# Minibinder mutations against cysteine dioxygenase

Target, cysteine dioxygenase from Alphaproteobacteria: MEKPQLPAALKFVEQIRALYIQNLDTDILWDKIRFAMGPLLADKELKKSSKTWPLTVEGVPKVKNLLFYEDPDFGFVFNATVRKANSVTSVHDHGDVWTLYGLIEGHETMYRYSRIDEAPKDVGPAKLKQVGCHSLGPGDVDSVPPGDIHQEHGGAENSMAFIVRAQKAGTFKQRTYNLETGEIKLNDGPILIPHALSAV

Starting binder: MSSPEDQEILRAARRYRAGEISQEEFNEWLASFLVAQPAAARYSPLMRAGERYIRVGYGLIDEDDRPGLSVEEYRRRFERALDEAA

Here is the predicted structure of the unmutated complex.
Amino acid sequence: MEKPQLPAALKFVEQIRALYIQNLDTDILWDKIRFAMGPLLADKELKKSSKTWPLTVEGVPKVKNLLFYEDPDFGFVFNATVRKANSVTSVHDHGDVWTLYGLIEGHETMYRYSRIDEAPKDVGPAKLKQVGCHSLGPGDVDSVPPGDIHQEHGGAENSMAFIVRAQKAGTFKQRTYNLETGEIKLNDGPILIPHALSAV
Amino acid sequence: MSSPEDQEILRAARRYRAGEISQEEFNEWLASFLVAQPAAARYSPLMRAGERYIRVGYGLIDEDDRPGLSVEEYRRRFERALDEAA
């Protein structure tokens, strides 16, 4: 994909690329990417652009992301989502793929879970224990490492998030978890909708 | 003896303190400067204070790592580190 035309996002592409060539330990790499994401989320042009992002797209399932960029050399991607007020996601993970979830506008609550059963990763029944609950507001970046089990609750208003993933959705399996039955279902994650990221 | 990295931070801070660049511009520059440093680089006391200041200012510090200090206290610590490195 072409690099984003929005200046702060283009700079962020170059920052991530410069980090990738250092061959850092994965946790160190993603902490540094998260650090760099702070100024991006504060960028006024990005905030203005986010107000134009669609809540729904005709003919597309509710679980969708905008796709702004896929790096041709390193494979990391920039996505966005608009989360409807008071909505609740599935309890899920992002497979073995790092994700950073940065909130531009609105507020969300993130619930976190750990498996306390010993069954294989893809095989239930899973016994889940809630191990965290925290609020996200504008500018906050949540770290979602491989295997992290979580659920997002939308706040009183729609929210807009900028998302960095190590790998494009549809190229790996995610897991959804049924808290009552422990059933695990594999899926390909959100549908991706190409969307140019430029200054408005 | 200040490092080349500290000298760069001090130059940018003098511009901010003189009103030549805004706090927002300085913070963006400092975040970018620190991101560009090699991961194996040994951070000076000034660089460490700057990194904490940036993380707190952008809401990037996990609550478990926060010693109960306000954002203004992290700013004050960074200002002291600037003065000590000068």
């Amino acid at each position: 994909m072409e690099k984003p035309q929005l200046p702060a996002a283009l700079k962020f592409v170059e920052q991530i690329r410069a980090l990738y060539i250092q061959n850092l330990d994965t946790d160190i790499l993603w902490d540094k990417i998260r650090f760099a994401m702070g100024p991006l989320l504060a960028d006024k042009e990005l905030k203005k652009s986010s107000k134009t992002w669609p809540l729904t797209v005709e003919g597309v399932p509710k679980v969708k992301n905008l796709l702004f960029y896929e790096d041709p050399d390193f494979g990391f991607v920039f996505n966005a989502t608009v989360r409807k007020a008071n909505s609740v996601t599935s309890v899920h993970d992002h497979g073995d793929v790092w994700t950073l979830y940065g909130l531009i506008e609105g507020h969300e609550t993130m619930y976190r879970y750990s498996r306390i059963d010993e069954a294989p990763k893809d095989v239930g029944p899973a016994k889940l224990k809630q191990v965290g609950c925290h609020s996200l507001g504008p500018g906050d970046v949540d770290s979602v490492p491989p295997g992290d089990i979580h659920q997002e609750h939308g706040g009183a208003e729609n929210s807009m998030a900028f998302i960095v993933r190590a790998q494009k959705a549809g190229t790996f399996k995610q897991r959804t978890y049924n808290l009552e039955t422990g059933e695990i279902k594999l899926n390909d994650g959100p549908i991706l909708i190409p969307h140019a990221l430029s200054a408005v | 003896m200040s490092s080349p990295e500290d000298q760069e931070i001090l130059r940018a801070a003098r511009r901010y303190r003189a009103g030549e660049i805004s706090q927002e511009e300085f913070n963006e520059w400092l975040a970018s400067f620190l991101v560009a440093q090699p991961a194996a680089a040994r951070y000076s006391p000034l660089m460490r204070a700057g990194e904490r200041y940036i993380r707190v200012g952008y809401g990037l510090i996990d609550e478990d790592d926060r010693p109960g200090l306000s954002v203004e206290e992290y700013r004050r610590r960074f200002e002291r580190a600037l003065d000590e490195a000068a």

All structures and outcomes here come from computed models and their interface scores, not from measurements.

## The loop after helix 3 and the face of helix 2

The first mutant combines A31I, G59D and L60N. Binder Ala31 grazes target Phe35 and Pro39, and binder Gly59 grazes target Asp140. The binder's loop residue Leu60 lies against target Arg34, Phe35, Gly38 and Val141, with a backbone hydrogen bond to that arginine.

The set is predicted to weaken binding greatly, so the starting binder remains the current lead. No reliable complex emerges. Plausibly, Asn60 is too polar for its site and Asp59 repels target Asp140.

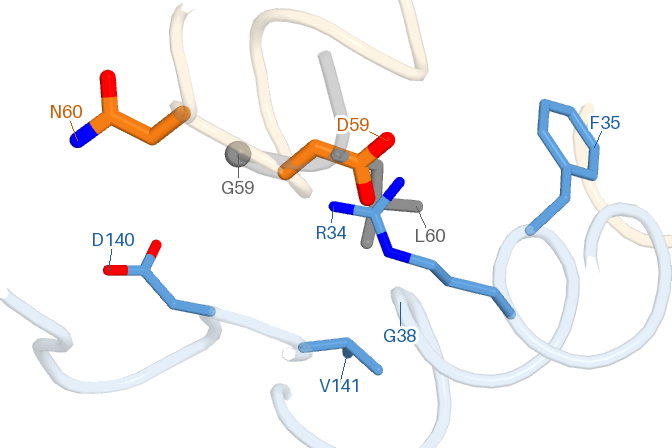
L60N and G59D, with old side chains gray and new ones orange, beside target Arg34, Phe35, Gly38, Asp140 and Val141 in blue. Here and below, any dashes link polar atoms that lie close in one sampled model; some don't hold up in repeat predictions, and the text doesn't count them.

Next come E24Y, V35E, Q37A and Y43F. Binder Val35, on helix 2, nestles among target Gln15, Leu19, Phe35 and Ala36. Binder Gln37 and Tyr43 only brush the target around Lys32, and binder Glu24 has no lasting contact.

This mutant is far inferior by the score and is dropped. Its placement is uncertain, but a charge in Val35's largely nonpolar site is the likeliest problem.

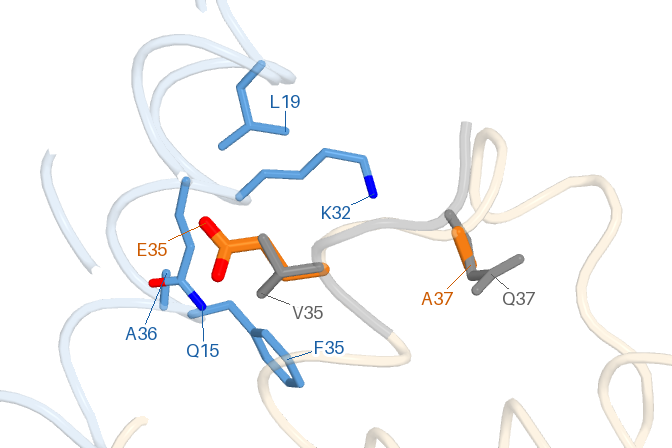
V35E and Q37A near target Gln15, Leu19, Lys32, Phe35 and Ala36.

## Helix positions outside the contact surface

Q23E and V56A alter binder helices 2 and 3, where neither original residue touches the target consistently.

The pair is predicted to be advantageous and becomes the current lead. The new residues also lack steady contacts, so the interface does not explain the gain.

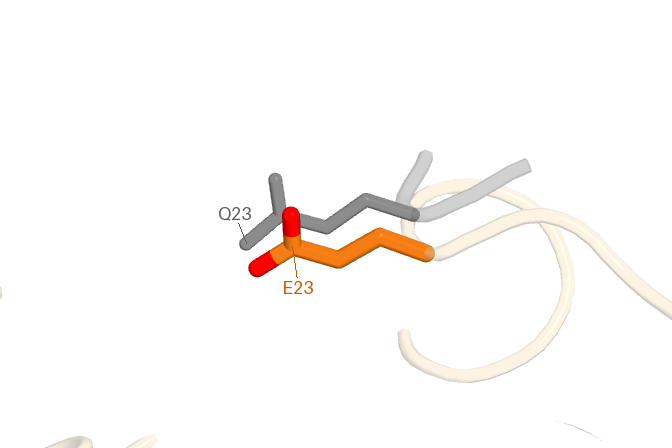
Q23E, with no target residue close enough to be drawn.

## Around target Arg34

A39L, R55M, L60S and E63T arrive together. Binder Arg55 forms a salt bridge with target Asp31 and rests on target Phe35, close to the like charge of target Arg34. Binder Leu60 holds target Arg34, Phe35 and Val141. The binder's Ala39 skims target Lys32, while its Glu63 has no steady partner.

The combination is predicted to be highly damaging and is discarded. It gives no dependable pose. Losing the salt bridge, the leucine's nonpolar bulk or both could account for this.

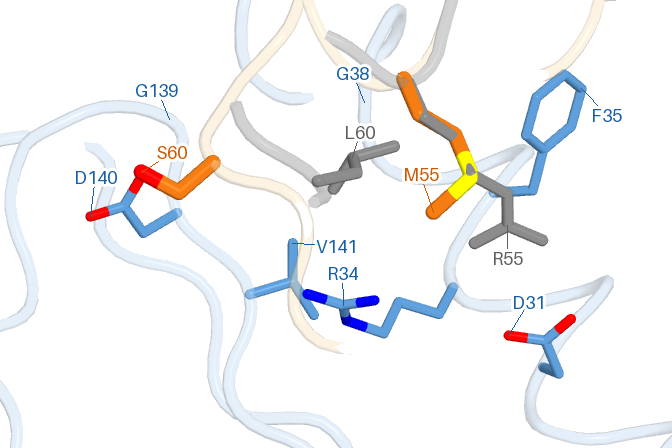
L60S and R55M among target residues including Asp31, Arg34, Phe35 and Val141.

Another mutant carries L60V, I61L and E63P. Of these binder positions, only Leu60 engages the target, at Arg34, Phe35 and Val141.

Binding is predicted to strengthen, and all three mutations enter the current lead. Binder Val60 keeps the backbone bond and the packing with target Arg34 and Val141, though not Phe35. Binder Leu61 adds its own backbone bond to target Arg34. Elsewhere, binder Glu51 no longer sits near the like-charged target Asp31, and binder Asp62 loses its salt bridge to target Arg34. The loop may be trading a charge pair for better backbone bonding.

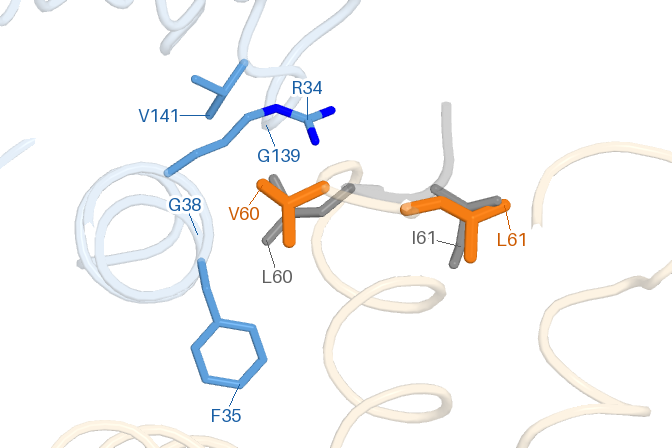
L60V and I61L beside target Arg34, Phe35, Gly38, Gly139 and Val141.

I54L, Y58F, G59R and V60A span helix 3 and the loop. Binder Ile54 leans on target Phe35, and binder Tyr58 covers target Gly38, Pro39 and Ala42. Binder Gly59 lightly touches the region around target Asp140, while binder Val60 meets target Arg34 and Val141.

By the score, the result is far inferior, and the current lead stands. Binder Arg59 gains a salt bridge to target Asp140, and binder Leu54 and Phe58 both touch target Phe35. However, Phe58 misses target Ala42, and binder Ala60 retains only the backbone bond. The new charge pair apparently cannot repay the lost packing.

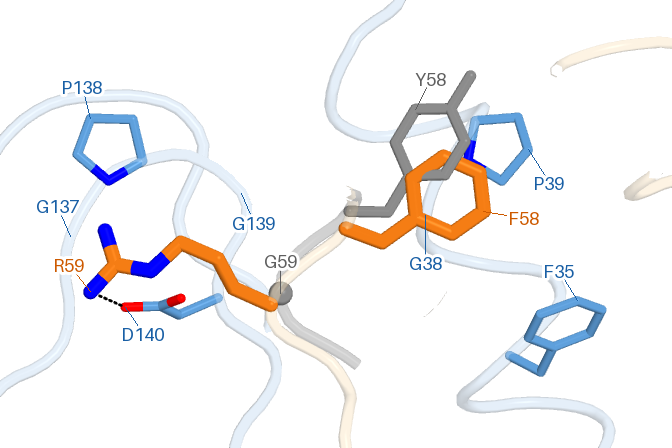
Y58F and G59R with target residues including Phe35, Gly38, Pro39 and Asp140.

V60I and L61I change two binder residues that make backbone bonds to target Arg34. Val60 also presses against that arginine and target Val141.

The pair is predicted to weaken binding sharply and is not kept. No trustworthy pose is found. Since an earlier lead also had Ile61, this combination of branched side chains may distort the loop, but the cause is unresolved.

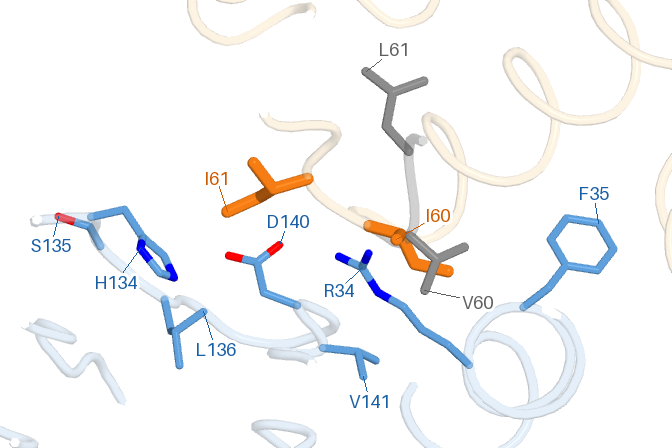
V60I and L61I near target residues including Arg34, Phe35 and Val141.

D62P and P67E replace binder loop residues that have no stable target contact in the current lead.

This mutant is superior by the score and is carried forward. Binder Pro62 just reaches target Asp31 and Arg34, while binder Glu67 finds no steady partner. Binder Val60 gains packing with target Phe35, and binder Ala31 loses it with target Pro39. Proline restricts the backbone and may hold the loop in a useful shape, though its effect is not isolated.

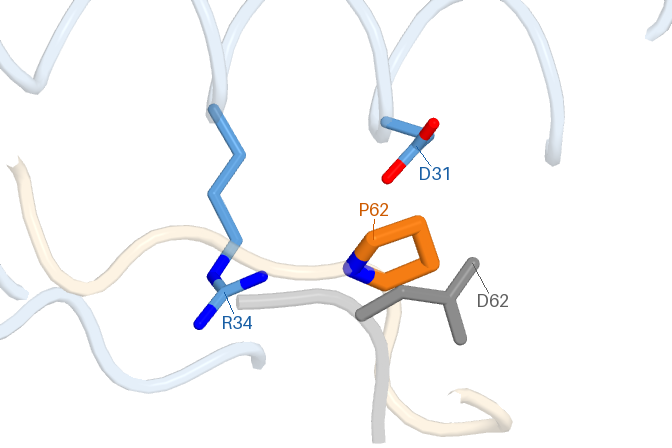
D62P beside target Asp31 and Arg34.

The next mutant has E24M, E51D, P62T and P63Y. Binder Glu51 rests on target Phe35. The binder's Glu24 grazes target Lys44, and its two prolines graze target Asp31 and Arg34.

A large loss of binding is predicted, leaving the current lead unchanged. Binder Tyr63 hydrogen-bonds to target His134 and Asp142, and binder Asp51 still touches target Phe35, but binder Val60 loses its hold on that ring. Removing both prolines may loosen the loop at a cost the new bonds cannot cover.

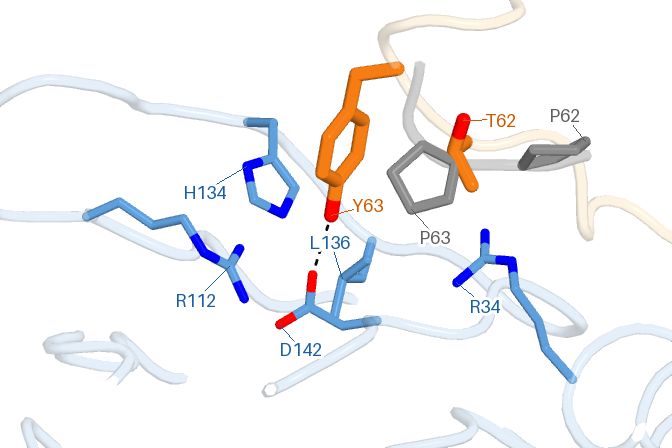
P63Y and P62T with target Arg34, Arg112, His134, Leu136 and Asp142.

## Around target Phe35

I9V, N27V, L34F and I54A are introduced together. Binder Leu34 and Ile54 both contact target Phe35, whereas binder Ile9 and Asn27 lack steady contacts.

The mutations are predicted to strengthen binding, and this mutant becomes the current lead. Binder Phe34 and Ala54 both keep contact with target Phe35, and binder Ala31 joins them. Phe34 also makes a backbone hydrogen bond to target Lys32. A larger residue on one helix and a smaller one on the other may seat the target's ring more snugly.

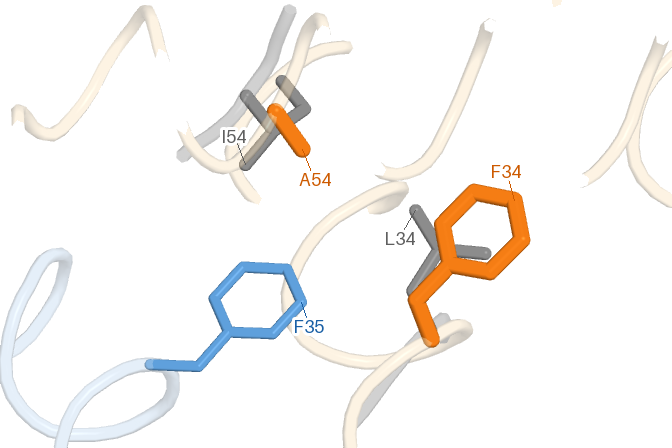
L34F and I54A around target Phe35.

F34I, A54E and L61R follow. Binder Phe34 and Ala54 flank target Phe35, and binder Phe34 and Leu61 make backbone bonds to target Lys32 and Arg34, respectively.

The set is predicted to be severely damaging and is rejected. Without a credible pose, the reasons are tentative: binder Glu54 would put a charge against the target's ring, and binder Arg61 could repel target Arg34.

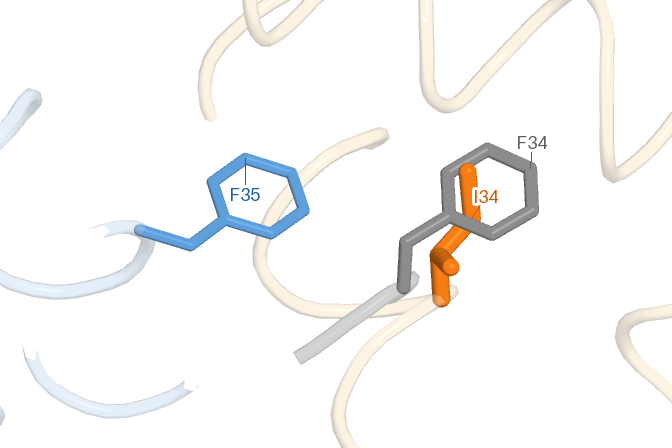
F34I next to target Phe35.

A31V and R55L change two other binder neighbors of target Phe35. Arg55 also supplies the salt bridge to target Asp31.

The score places this mutant far below the current lead, which is retained. The binder cannot be placed with confidence. Leucine cannot form the salt bridge, and valine may crowd a space that suits alanine.

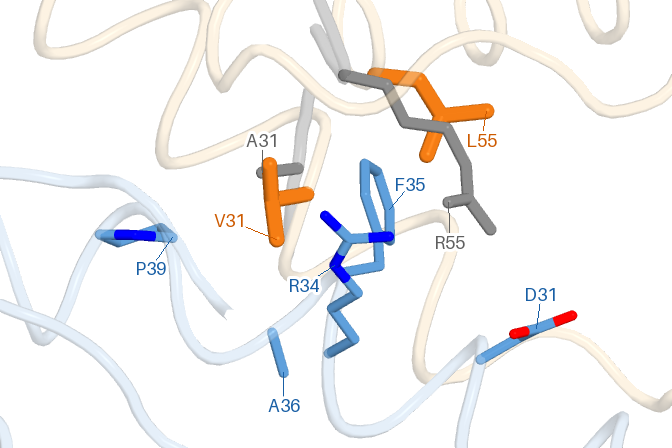
R55L and A31V with target Asp31, Arg34, Phe35, Ala36 and Pro39.

## From target Lys11 to Asp31 and Arg34

S32A, A54L, V60L and L61P reach across the interface. Binder Ser32 hydrogen-bonds to target Lys11, binder Ala54 and Val60 touch target Phe35, and binder Val60 and Leu61 make backbone bonds to target Arg34.

Predicted binding is much weaker, and none of the mutations is kept. No convincing complex is modelled. Alanine lacks serine's hydroxyl, and proline may disturb the loop's backbone bonding. Earlier leads accommodated Leu60, making it a less obvious suspect.

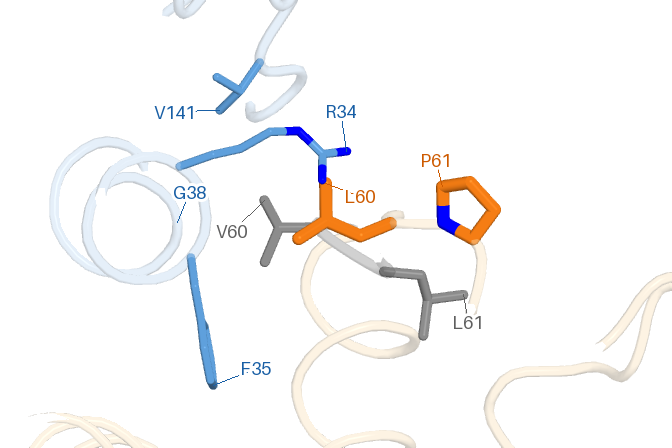
V60L and L61P near target Arg34, Phe35, Gly38 and Val141.

E24R, S32N, A36L and A54L mostly affect helix 2. Binder Ser32 bonds to target Lys11, binder Ala36 brushes target Gln22, and binder Ala54 meets target Phe35. Binder Glu24 has no regular partner.

This mutant is far inferior by the score and is set aside. Binder Asn32 bonds to target Gln15 instead, and binder Leu36 lies against target Ala18 and Leu19, with a backbone bond to target Gln22. Binder Leu54 still touches target Phe35, but binder Ala31 loses that contact, and binder Phe34 and Val35 lose their backbone bonds to target Lys32. The pattern suggests that helix 2 shifts out of a better position.

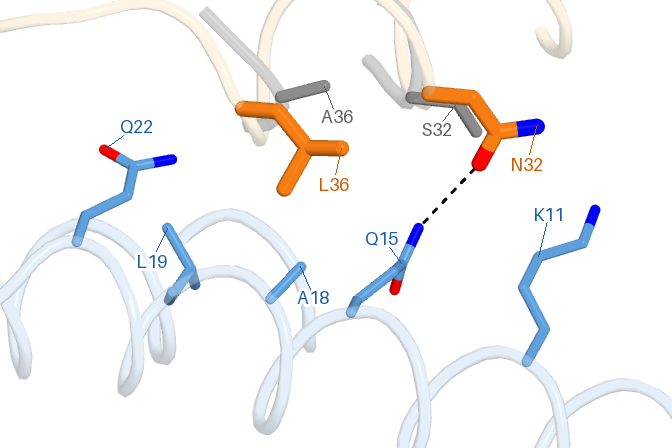
A36L and S32N beside target Lys11, Gln15, Ala18, Leu19 and Gln22.

E51D and R55D shorten two residues on binder helix 3 that rest on target Phe35. Arg55 also pairs with target Asp31 and lies near target Arg34.

The pair is predicted to be very damaging, so the current lead holds. No reliable pose results. Reversing the charge probably turns attraction to target Asp31 into repulsion, outweighing any relief near target Arg34.

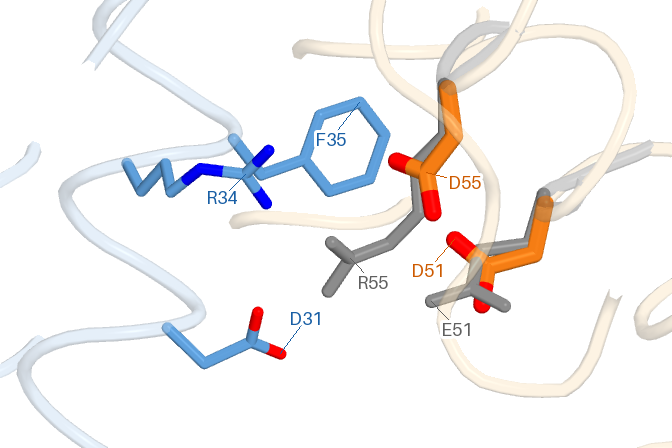
R55D and E51D with target Asp31, Arg34 and Phe35.

## The whole interface

The best design carries I9V, Q23E, N27V, L34F, I54A, V56A, L60V, I61L, D62P, E63P and P67E. It is far superior to the starting binder by the score, and its interface is predicted with confidence.

Final binder: MSSPEDQEVLRAARRYRAGEISEEEFVEWLASFFVAQPAAARYSPLMRAGERYARAGYGVLPPDDREGLSVEEYRRRFERALDEAA

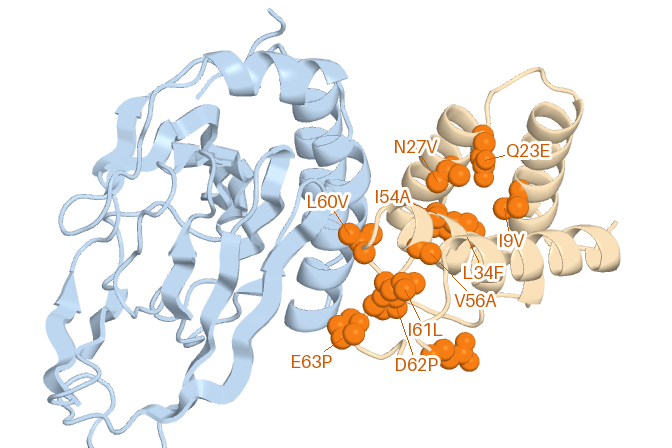
The final complex, with the target pale blue, the binder pale orange and side chains that differ from the start as orange spheres.

The predictions favor a close-fitting, mostly nonpolar cradle for target Phe35. Binder Ala31, Phe34, Val35, Ala54 and Val60 form it, along with the long side chains of binder Glu51 and Arg55. Around it, they favor a positive residue at binder position 55 for target Asp31, serine at 32 for target Lys11, and tyrosine at 58 over target Gly38, Pro39 and Ala42. Backbone bonds link binder positions 34, 35 and 37 to target Lys32. The preferred binder loop has Val60 and Leu61 bonding to target Arg34, followed by two prolines.

Every mutant changes several residues, so individual preferences remain inferences. With that caution, the predictions argue against acidic residues at binder positions 35, 54 and 55, added bulk at 31, and polar or very small residues at 60. They also disfavor new contacts at the rim that come at the expense of the fit around target Arg34 and Phe35.